Substitutions in an antibody Fv modelled against a DUF6173 family protein

A lysine on one of the target's strands stands out in this site, meeting an aspartate from each antibody chain and a phenylalanine beside them. The target is a DUF6173 family protein from Clostridiaceae. All structures here are computed, and every effect on binding comes from a calculation on the interface rather than from an experiment.

Target sequence: MELNYLNASGKSAVTGNPPLKEILNAIQAFEQNLEEHQEIALKLGGFGQSLTMFAEEIQCINDNMILFKGVSPHGEACTLIQHISQVNFILAAVPKSRDAETARRIKFMI

Starting Fv: VH: EVQLVESGGGLVQPGGSLRLSCATSGYNFNLYYMHWVRQAPGKGLEWVASIDPSSGSTNYNQRFKGRFTISLDKSKRTAYLQMNSLRAEDTAVYYCASSGFDILDYWGQGTLVTVSS VL: DIQMTQSPSSLSASVGDRVTITCRASQSLSGLLSDDLHWYQQKPGKAPKVLISYVPRLVGGVPSRFSGSGSGTDFTLTISSLQPEDFATYYCQHYDNGIFTFGQGTKVEIK

Folding the sequences together gives this model.
């Protein structure tokens, strides 16, 4: 199943109901194309509110659930949990935070 | 190294046309939106248009709808701004810029367009 | 469309001063965990640079004397101790539904 997205960047976004493996592969591929000083902002739209978090870790609870751990723009720990049938987020390349020596890269705890 | 280089600016008469070019290098062209942003002398930044290289989808500042057209040539990694029916108030430095989504991360040096009789 | 109004339009200050610049949005920019408002610095004759992405998050390489605050419709950029290299114009910016909107800018001049 091809991953498609409806955002302004023309970048990969995860929508629809793709297999978990394809979601993880898409995220990894996006990250491999980042510049060294850039990191992923995970952006959620489509619930009438925006959410931006900087993902640090992805866990898979089972074949159907993805858990994203990261921080808010305020540096607060946050967790996004999504069933694969409701996946709807954008991966945005953004400059890294001043507070980190190196740009974030996601740890996959599969 | 990321580079955005504008060209094609110059002097043009009111009612005339001009095409600006923005040549890019040093990053994955398909992953970033391309933008034009202008700045009239002594004035603030004004976003003009954007284009998504992967889909060709465009967005415009409503002020310029119908007169300015953003386009691209993927094989040359180049974006363009076609400006028609130019007016004196279009006199500005025109920057190209790129964004990963909602932040303009990379900017060119700008090219000056002067519209005067 | 969302409009962004900065205040003041210009200011003059001495090295070492605390400088405060405001940006007011015509509608709330609040999301669940963030306000997607960004700040740029533009020095004379140069292209703008990002200072703050998603208030209050400073981007890499930006001196710690810069800080951002605010939420909803009212946002502030603060320079805690103004330096000669901070002579520049500062812009707030927001993205909404394909449209990029800048504030009109605040010019900071060193006395």

Binder residues are labelled VH or VL, and numbering runs sequentially along each chain, not by an antibody scheme. The lysine is target Lys43, and its partners are VH Asp102, VL Asp36 and VH Phe101. Each step makes one substitution in the parent, the best design so far, and is judged against it.

Step 1 is VH Tyr106Leu in CDR-H3, where the tyrosine lies against target His37 and hydrogen bonds to it. Predicted binding is far weaker. The variant cannot be placed reliably on the target, so its contacts are unknown, but leucine has neither the aromatic ring nor the hydroxyl, and either loss could matter.

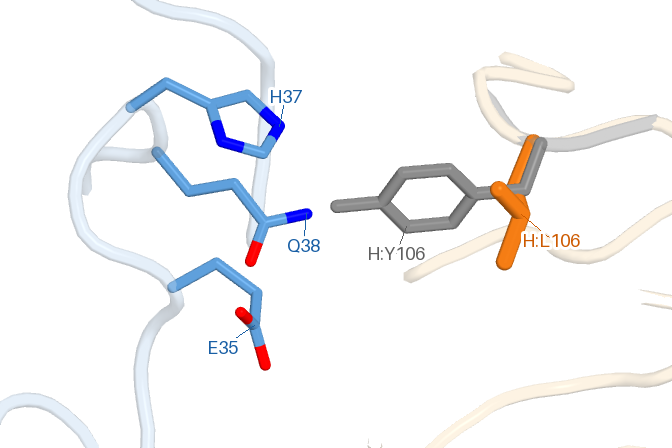
VH Tyr106Leu laid onto the parent's pose near target Glu35, His37 and Gln38, with the old side chain gray, the new one orange and target residues blue. These views use one predicted model apiece and draw its polar contacts as dashes; the text follows the consensus of the predictions, so the two can differ.

Step 2 makes VL Leu32Ile in CDR-L1. The leucine touches target Gln49 and Leu51, and its backbone hydrogen bonds to that of target Ser50. The substitution is predicted to be neutral, and the parent stays. Isoleucine keeps all these contacts, which suggests that the position of the branch matters little.

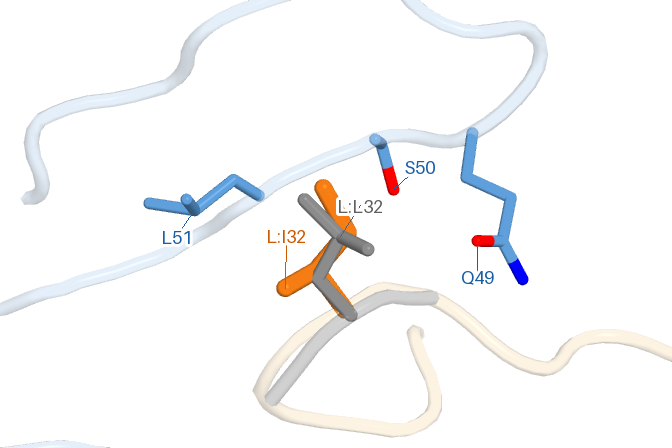
VL Leu32Ile beside target Gln49, Ser50 and Leu51.

Step 3, VH Asp102Ser, replaces the CDR-H3 aspartate that forms a salt bridge with target Lys43. It is predicted to impair binding severely. No dependable model of the complex emerges; the likely cause is that an uncharged hydroxyl cannot stand in for the carboxylate next to the lysine.

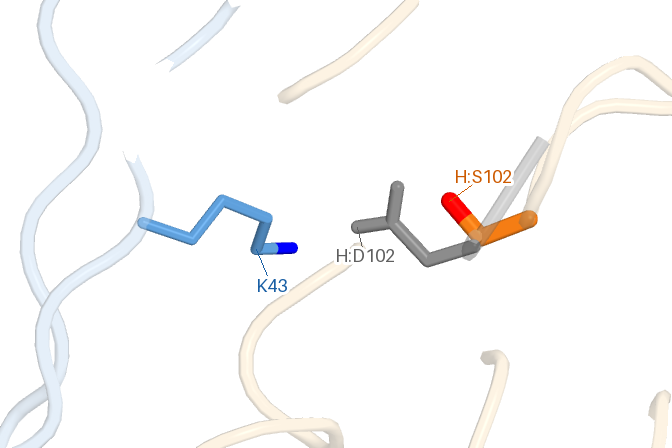
VH Asp102Ser with target Lys43.

Step 4 returns to the tyrosine that rests on and hydrogen bonds to target His37, now with VH Tyr106Thr. The calculation strongly disfavors it. Threonine makes no lasting contact with the target; elsewhere, VL Ser34 gains a hydrogen bond to target Thr52 and VL Arg57 loses contact with target Pro73. With both a hydrophobic and a small polar replacement faring badly, the reach of the tyrosine ring and its hydroxyl probably matters.

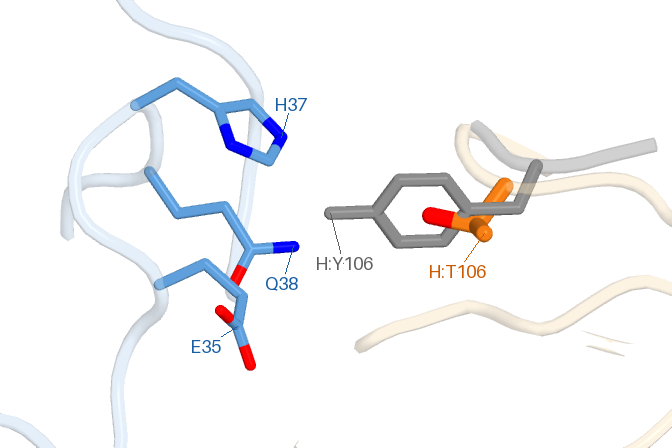
VH Tyr106Thr near target Glu35, His37 and Gln38.

Step 5 is VH Asp105Glu, at a CDR-H3 aspartate that sits against target Pro95. This is predicted to improve binding, and the variant becomes the parent. Glutamate keeps the proline contact, leans on target His37 and hydrogen bonds to both His37 and Gln38, while VH Tyr106 gains its own hydrogen bond to target Gln38. The extra methylene seems to carry the same charge within reach of polar groups that aspartate misses.

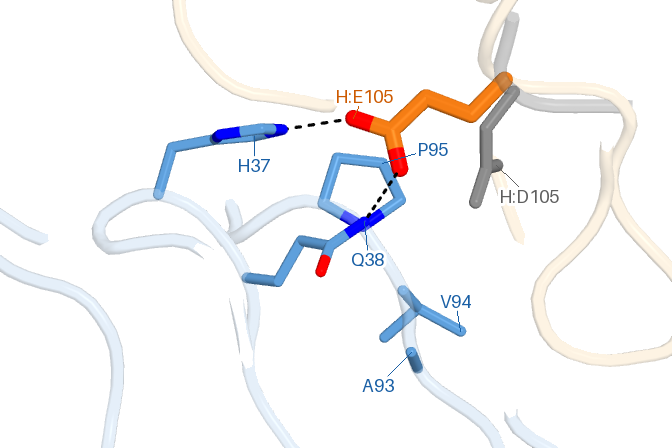
VH Asp105Glu among target His37, Gln38, Ala93, Val94 and Pro95.

Step 6 makes VH Asp102Gly, again at the CDR-H3 salt bridge to target Lys43. Predicted binding is much weaker, and the arrangement of the complex is uncertain. Glycine may loosen the loop, but the similar result with serine makes the missing negative charge the simpler explanation.

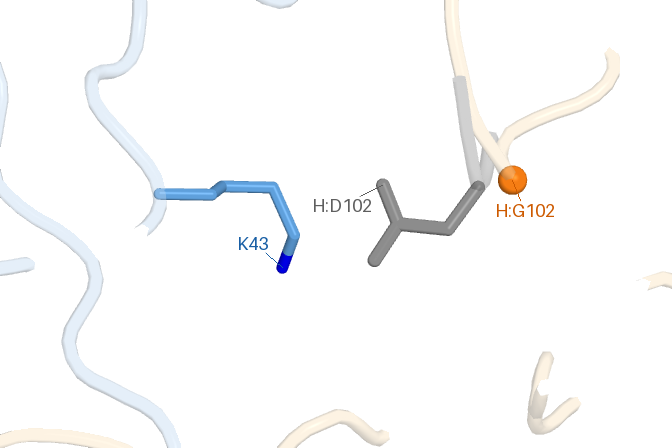
VH Asp102Gly with target Lys43.

Step 7, VL Leu32Met, revisits the leucine lying against target Gln49 and Leu51. Predicted binding is essentially unchanged, so the parent is retained. Methionine touches the same residues and preserves the backbone hydrogen bond to target Ser50. This patch apparently accepts similarly sized hydrophobic side chains, branched or not.

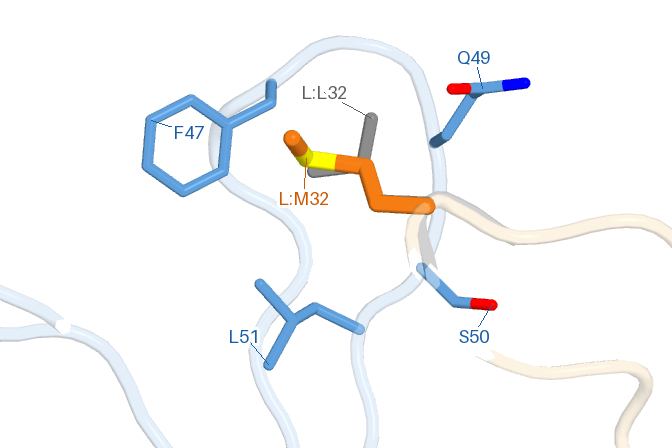
VL Leu32Met beside target Phe47, Gln49, Ser50 and Leu51.

Step 8 is VL Gly31Asn in CDR-L1, where the glycine only grazes target Gln49 and Ser50. The substitution is predicted to weaken binding. Asparagine contacts target Ser50 and hydrogen bonds to it, so the contacts do not explain the result. The loop may need a backbone shape that glycine adopts more easily.

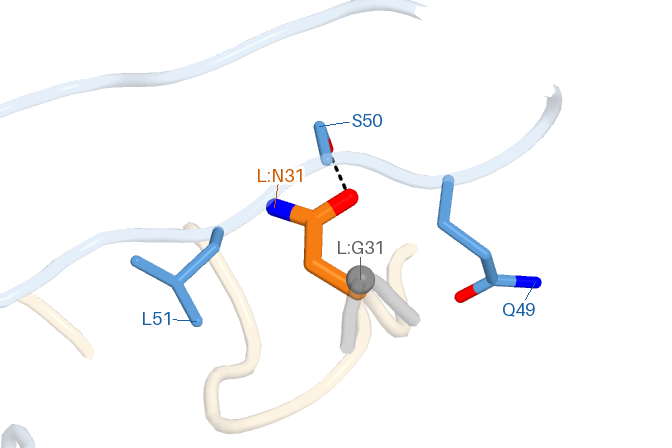
VL Gly31Asn near target Gln49, Ser50 and Leu51.

Step 9 moves to CDR-H2 with VH Ser54Thr, at a serine with no consistent target contact. It is predicted to be neutral and is not carried forward. Threonine touches target Asn7, and VL Ser34 gains a hydrogen bond to the backbone of target Thr52, but these additions appear to be worth little.

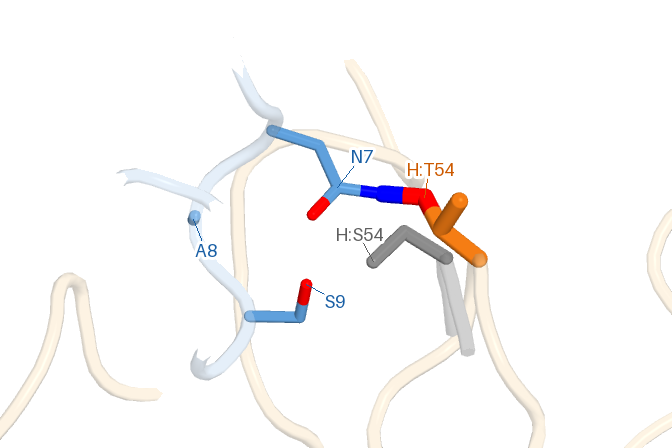
VH Ser54Thr near target Asn7, Ala8 and Ser9.

Step 10 is VL Arg57Lys in CDR-L2. The arginine forms a salt bridge with target Glu39, rests on target Phe54 and Ser97, and hydrogen bonds to the backbone of target Pro95; it also lies near the like charge of target Arg104. The substitution is predicted to be highly deleterious. Lysine keeps the packing and the backbone bond and is no longer close to the target arginine, but the salt bridge is gone. The longer reach and broad guanidinium group of arginine probably let it engage the glutamate and the backbone at once.

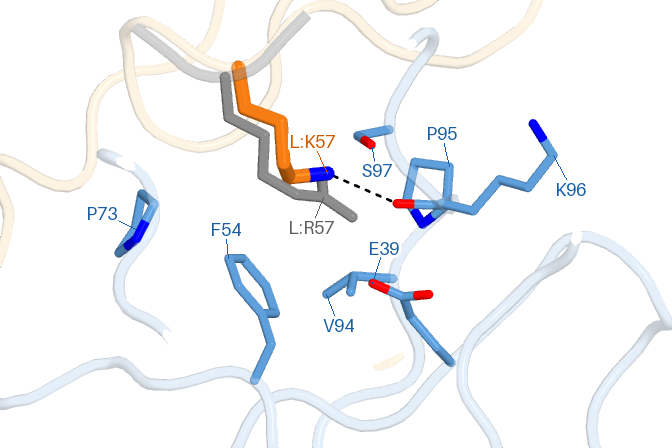
VL Arg57Lys among target Glu39, Phe54, Pro95 and Ser97.

Step 11 makes VH Asn30Thr in CDR-H1, where the asparagine has no stable partner on the target. Predicted binding is about the same, and the parent stays. Threonine finds no partner either, which probably accounts for the result, although the bond from VL Ser34 to the backbone of target Thr52 appears again.

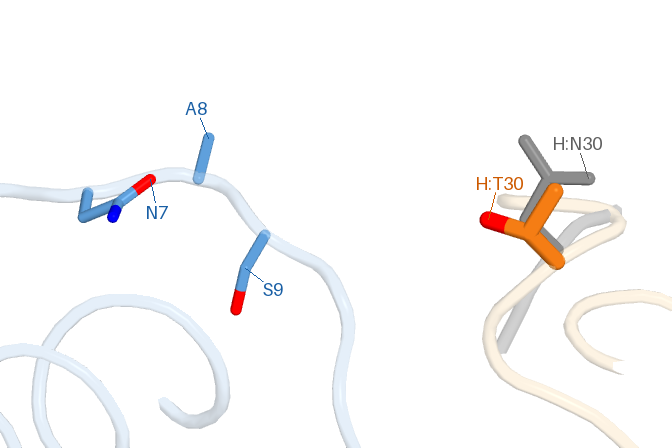
VH Asn30Thr near target Asn7, Ala8 and Ser9.

Step 12, VL Tyr54Glu, replaces a CDR-L2 ring set among target Thr52, Phe54, Pro73 and Val94. It is predicted to impair binding. Glutamate forms a salt bridge with target Lys43 and a hydrogen bond to Thr52, and still touches Thr52 and Pro73, but not Phe54 or Val94. VL Asp36 loses its own bonds to target Lys43 and Thr52 and bonds to target Ser50 instead. The new carboxylate thus seems merely to displace an existing one at the cost of hydrophobic contact, and added packing by VH Ile103 and VL Leu33 does not compensate.

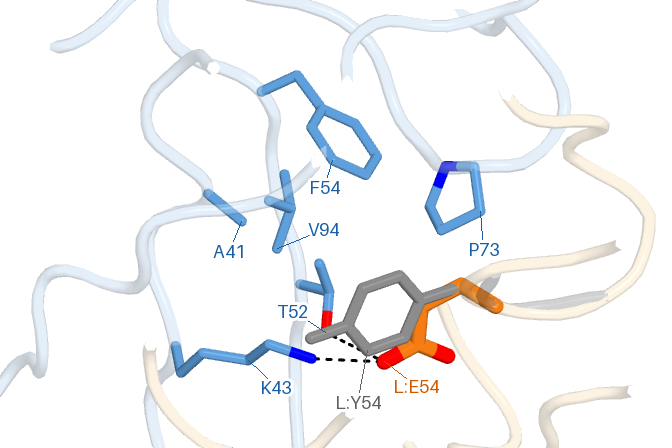
VL Tyr54Glu among target Ala41, Lys43, Thr52, Phe54, Pro73 and Val94.

Step 13 is VH Leu31Phe in CDR-H1, where the leucine touches target Phe30 and Asn33 on a helix. Predicted binding is stronger, and this variant, which also carries VH Glu105, becomes the parent. Phenylalanine keeps both contacts and extends to target Leu34 and Ala93. Elsewhere, VH Gly100 gains a backbone hydrogen bond with target Ala93, VH Val2 meets target Glu35 and VL Tyr54 meets target Ala41, while VH Tyr106 no longer rests on target His37. The larger ring plausibly fills the hydrophobic space between helix and strand more completely.

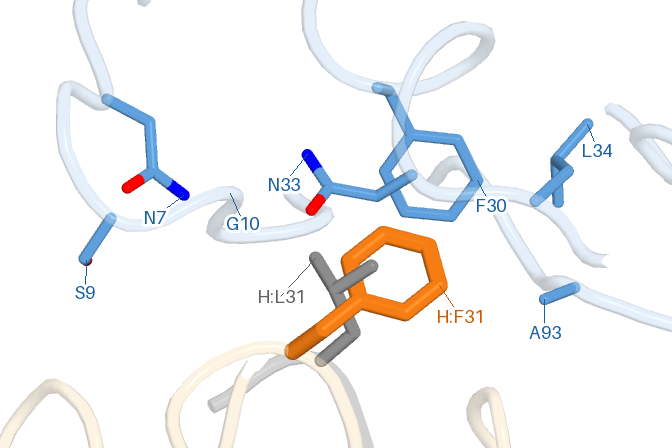
VH Leu31Phe with target Phe30, Asn33, Leu34 and Ala93.

Step 14 makes VH Gly100Arg, at the CDR-H3 glycine whose backbone now pairs with that of target Ala93. It is predicted to weaken binding greatly. The calculation settles on no trustworthy pose; most likely a bulky, charged side chain has no room where two backbones come so close.

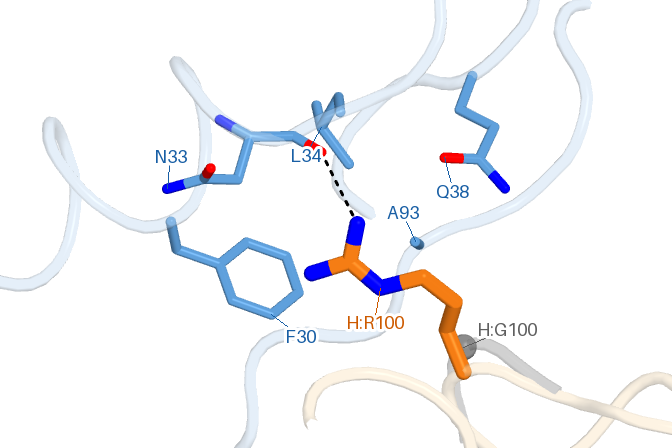
VH Gly100Arg near target Phe30, Asn33, Leu34, Gln38 and Ala93.

Step 15 repeats VH Asn30Thr in the current parent, where the asparagine still lacks a regular target contact. Once more it is predicted to be neutral and is not kept. Threonine does not engage the target either. The backbone bond between VH Gly100 and target Ala93 drops out, suggesting that the small size of that glycine matters more than the bond.

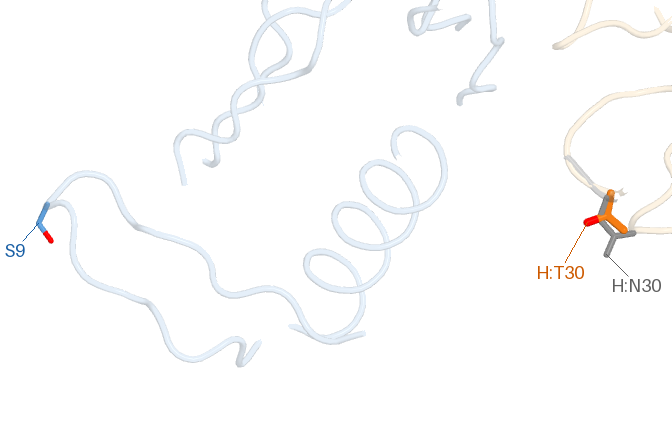
VH Asn30Thr near target Ser9.

Step 16 is VL Ser34Ile in CDR-L1. In this parent, the serine hydrogen bonds to the backbone of target Thr52 and touches target Pro73. The substitution is disfavored by the calculation. Isoleucine holds no persistent contact, and although VL Pro56 picks up target Pro73, VH Val2 and VH Gly100 lose their target contacts. A small hydroxyl-bearing side chain probably suits this spot better than a bulky nonpolar one.

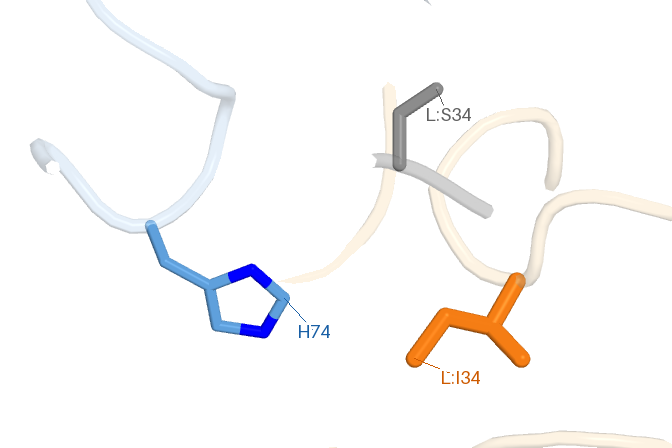
VL Ser34Ile near target His74, with the parent laid onto the variant's pose.

Step 17, VL Pro56Ser, changes a CDR-L2 proline lying against target His74. It is predicted to be deleterious. Serine trades that packing for a hydrogen bond to the histidine. VL Leu33, Tyr54 and Arg57 gain contacts, but VL Asp36 loses its bond to target Thr52, and VH Val2 and VH Gly100 again disengage. These mixed changes give no single cause, though proline may both stiffen the loop and offer the histidine a better surface.

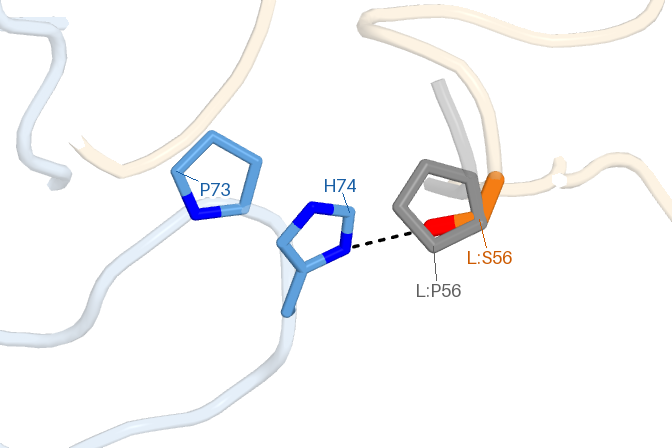
VL Pro56Ser beside target Pro73 and His74.

The best design is the one from step 13, carrying VH Asp105Glu and VH Leu31Phe. Its predicted binding is far stronger than that of the starting Fv, and its interface is modelled with confidence.

Final Fv: VH: EVQLVESGGGLVQPGGSLRLSCATSGYNFNFYYMHWVRQAPGKGLEWVASIDPSSGSTNYNQRFKGRFTISLDKSKRTAYLQMNSLRAEDTAVYYCASSGFDILEYWGQGTLVTVSS VL: DIQMTQSPSSLSASVGDRVTITCRASQSLSGLLSDDLHWYQQKPGKAPKVLISYVPRLVGGVPSRFSGSGSGTDFTLTISSLQPEDFATYYCQHYDNGIFTFGQGTKVEIK

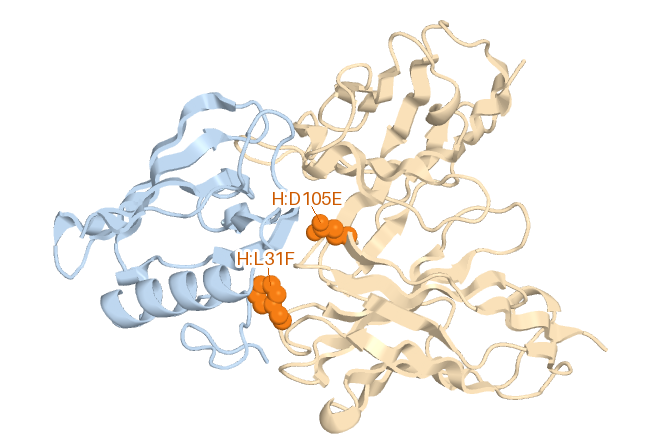
The whole final complex, with the target pale blue, the binder pale orange and the side chains from VH Leu31Phe and VH Asp105Glu as orange spheres.

Against this target, the predictions favor well-placed charges: an aspartate at VH 102, sharing target Lys43 with VL Asp36, and arginine rather than lysine at VL 57 for target Glu39. Around target His37 and Gln38 they favor side chains with reach, namely glutamate at VH 105 and tyrosine at VH 106. Aromatic rings are preferred on the hydrophobic patches, with phenylalanine at VH 31 against target Phe30, Leu34 and Ala93, and tyrosine at VL 54 against target Phe54 and Val94. VH Phe101, VH Ile103 and VL Leu33 add further modelled packing, though no step tests them.

The predictions also favor keeping glycine at VH 100 and VL 31, serine at VL 34 and proline at VL 56. There is latitude at VL 32, which takes leucine, isoleucine or methionine, and at VH 30 and VH 54, which both accept threonine. They argue against removing the salt bridges, adding bulk where the backbones meet, and giving up ring packing for a new polar bond, particularly to a target residue that already has a partner.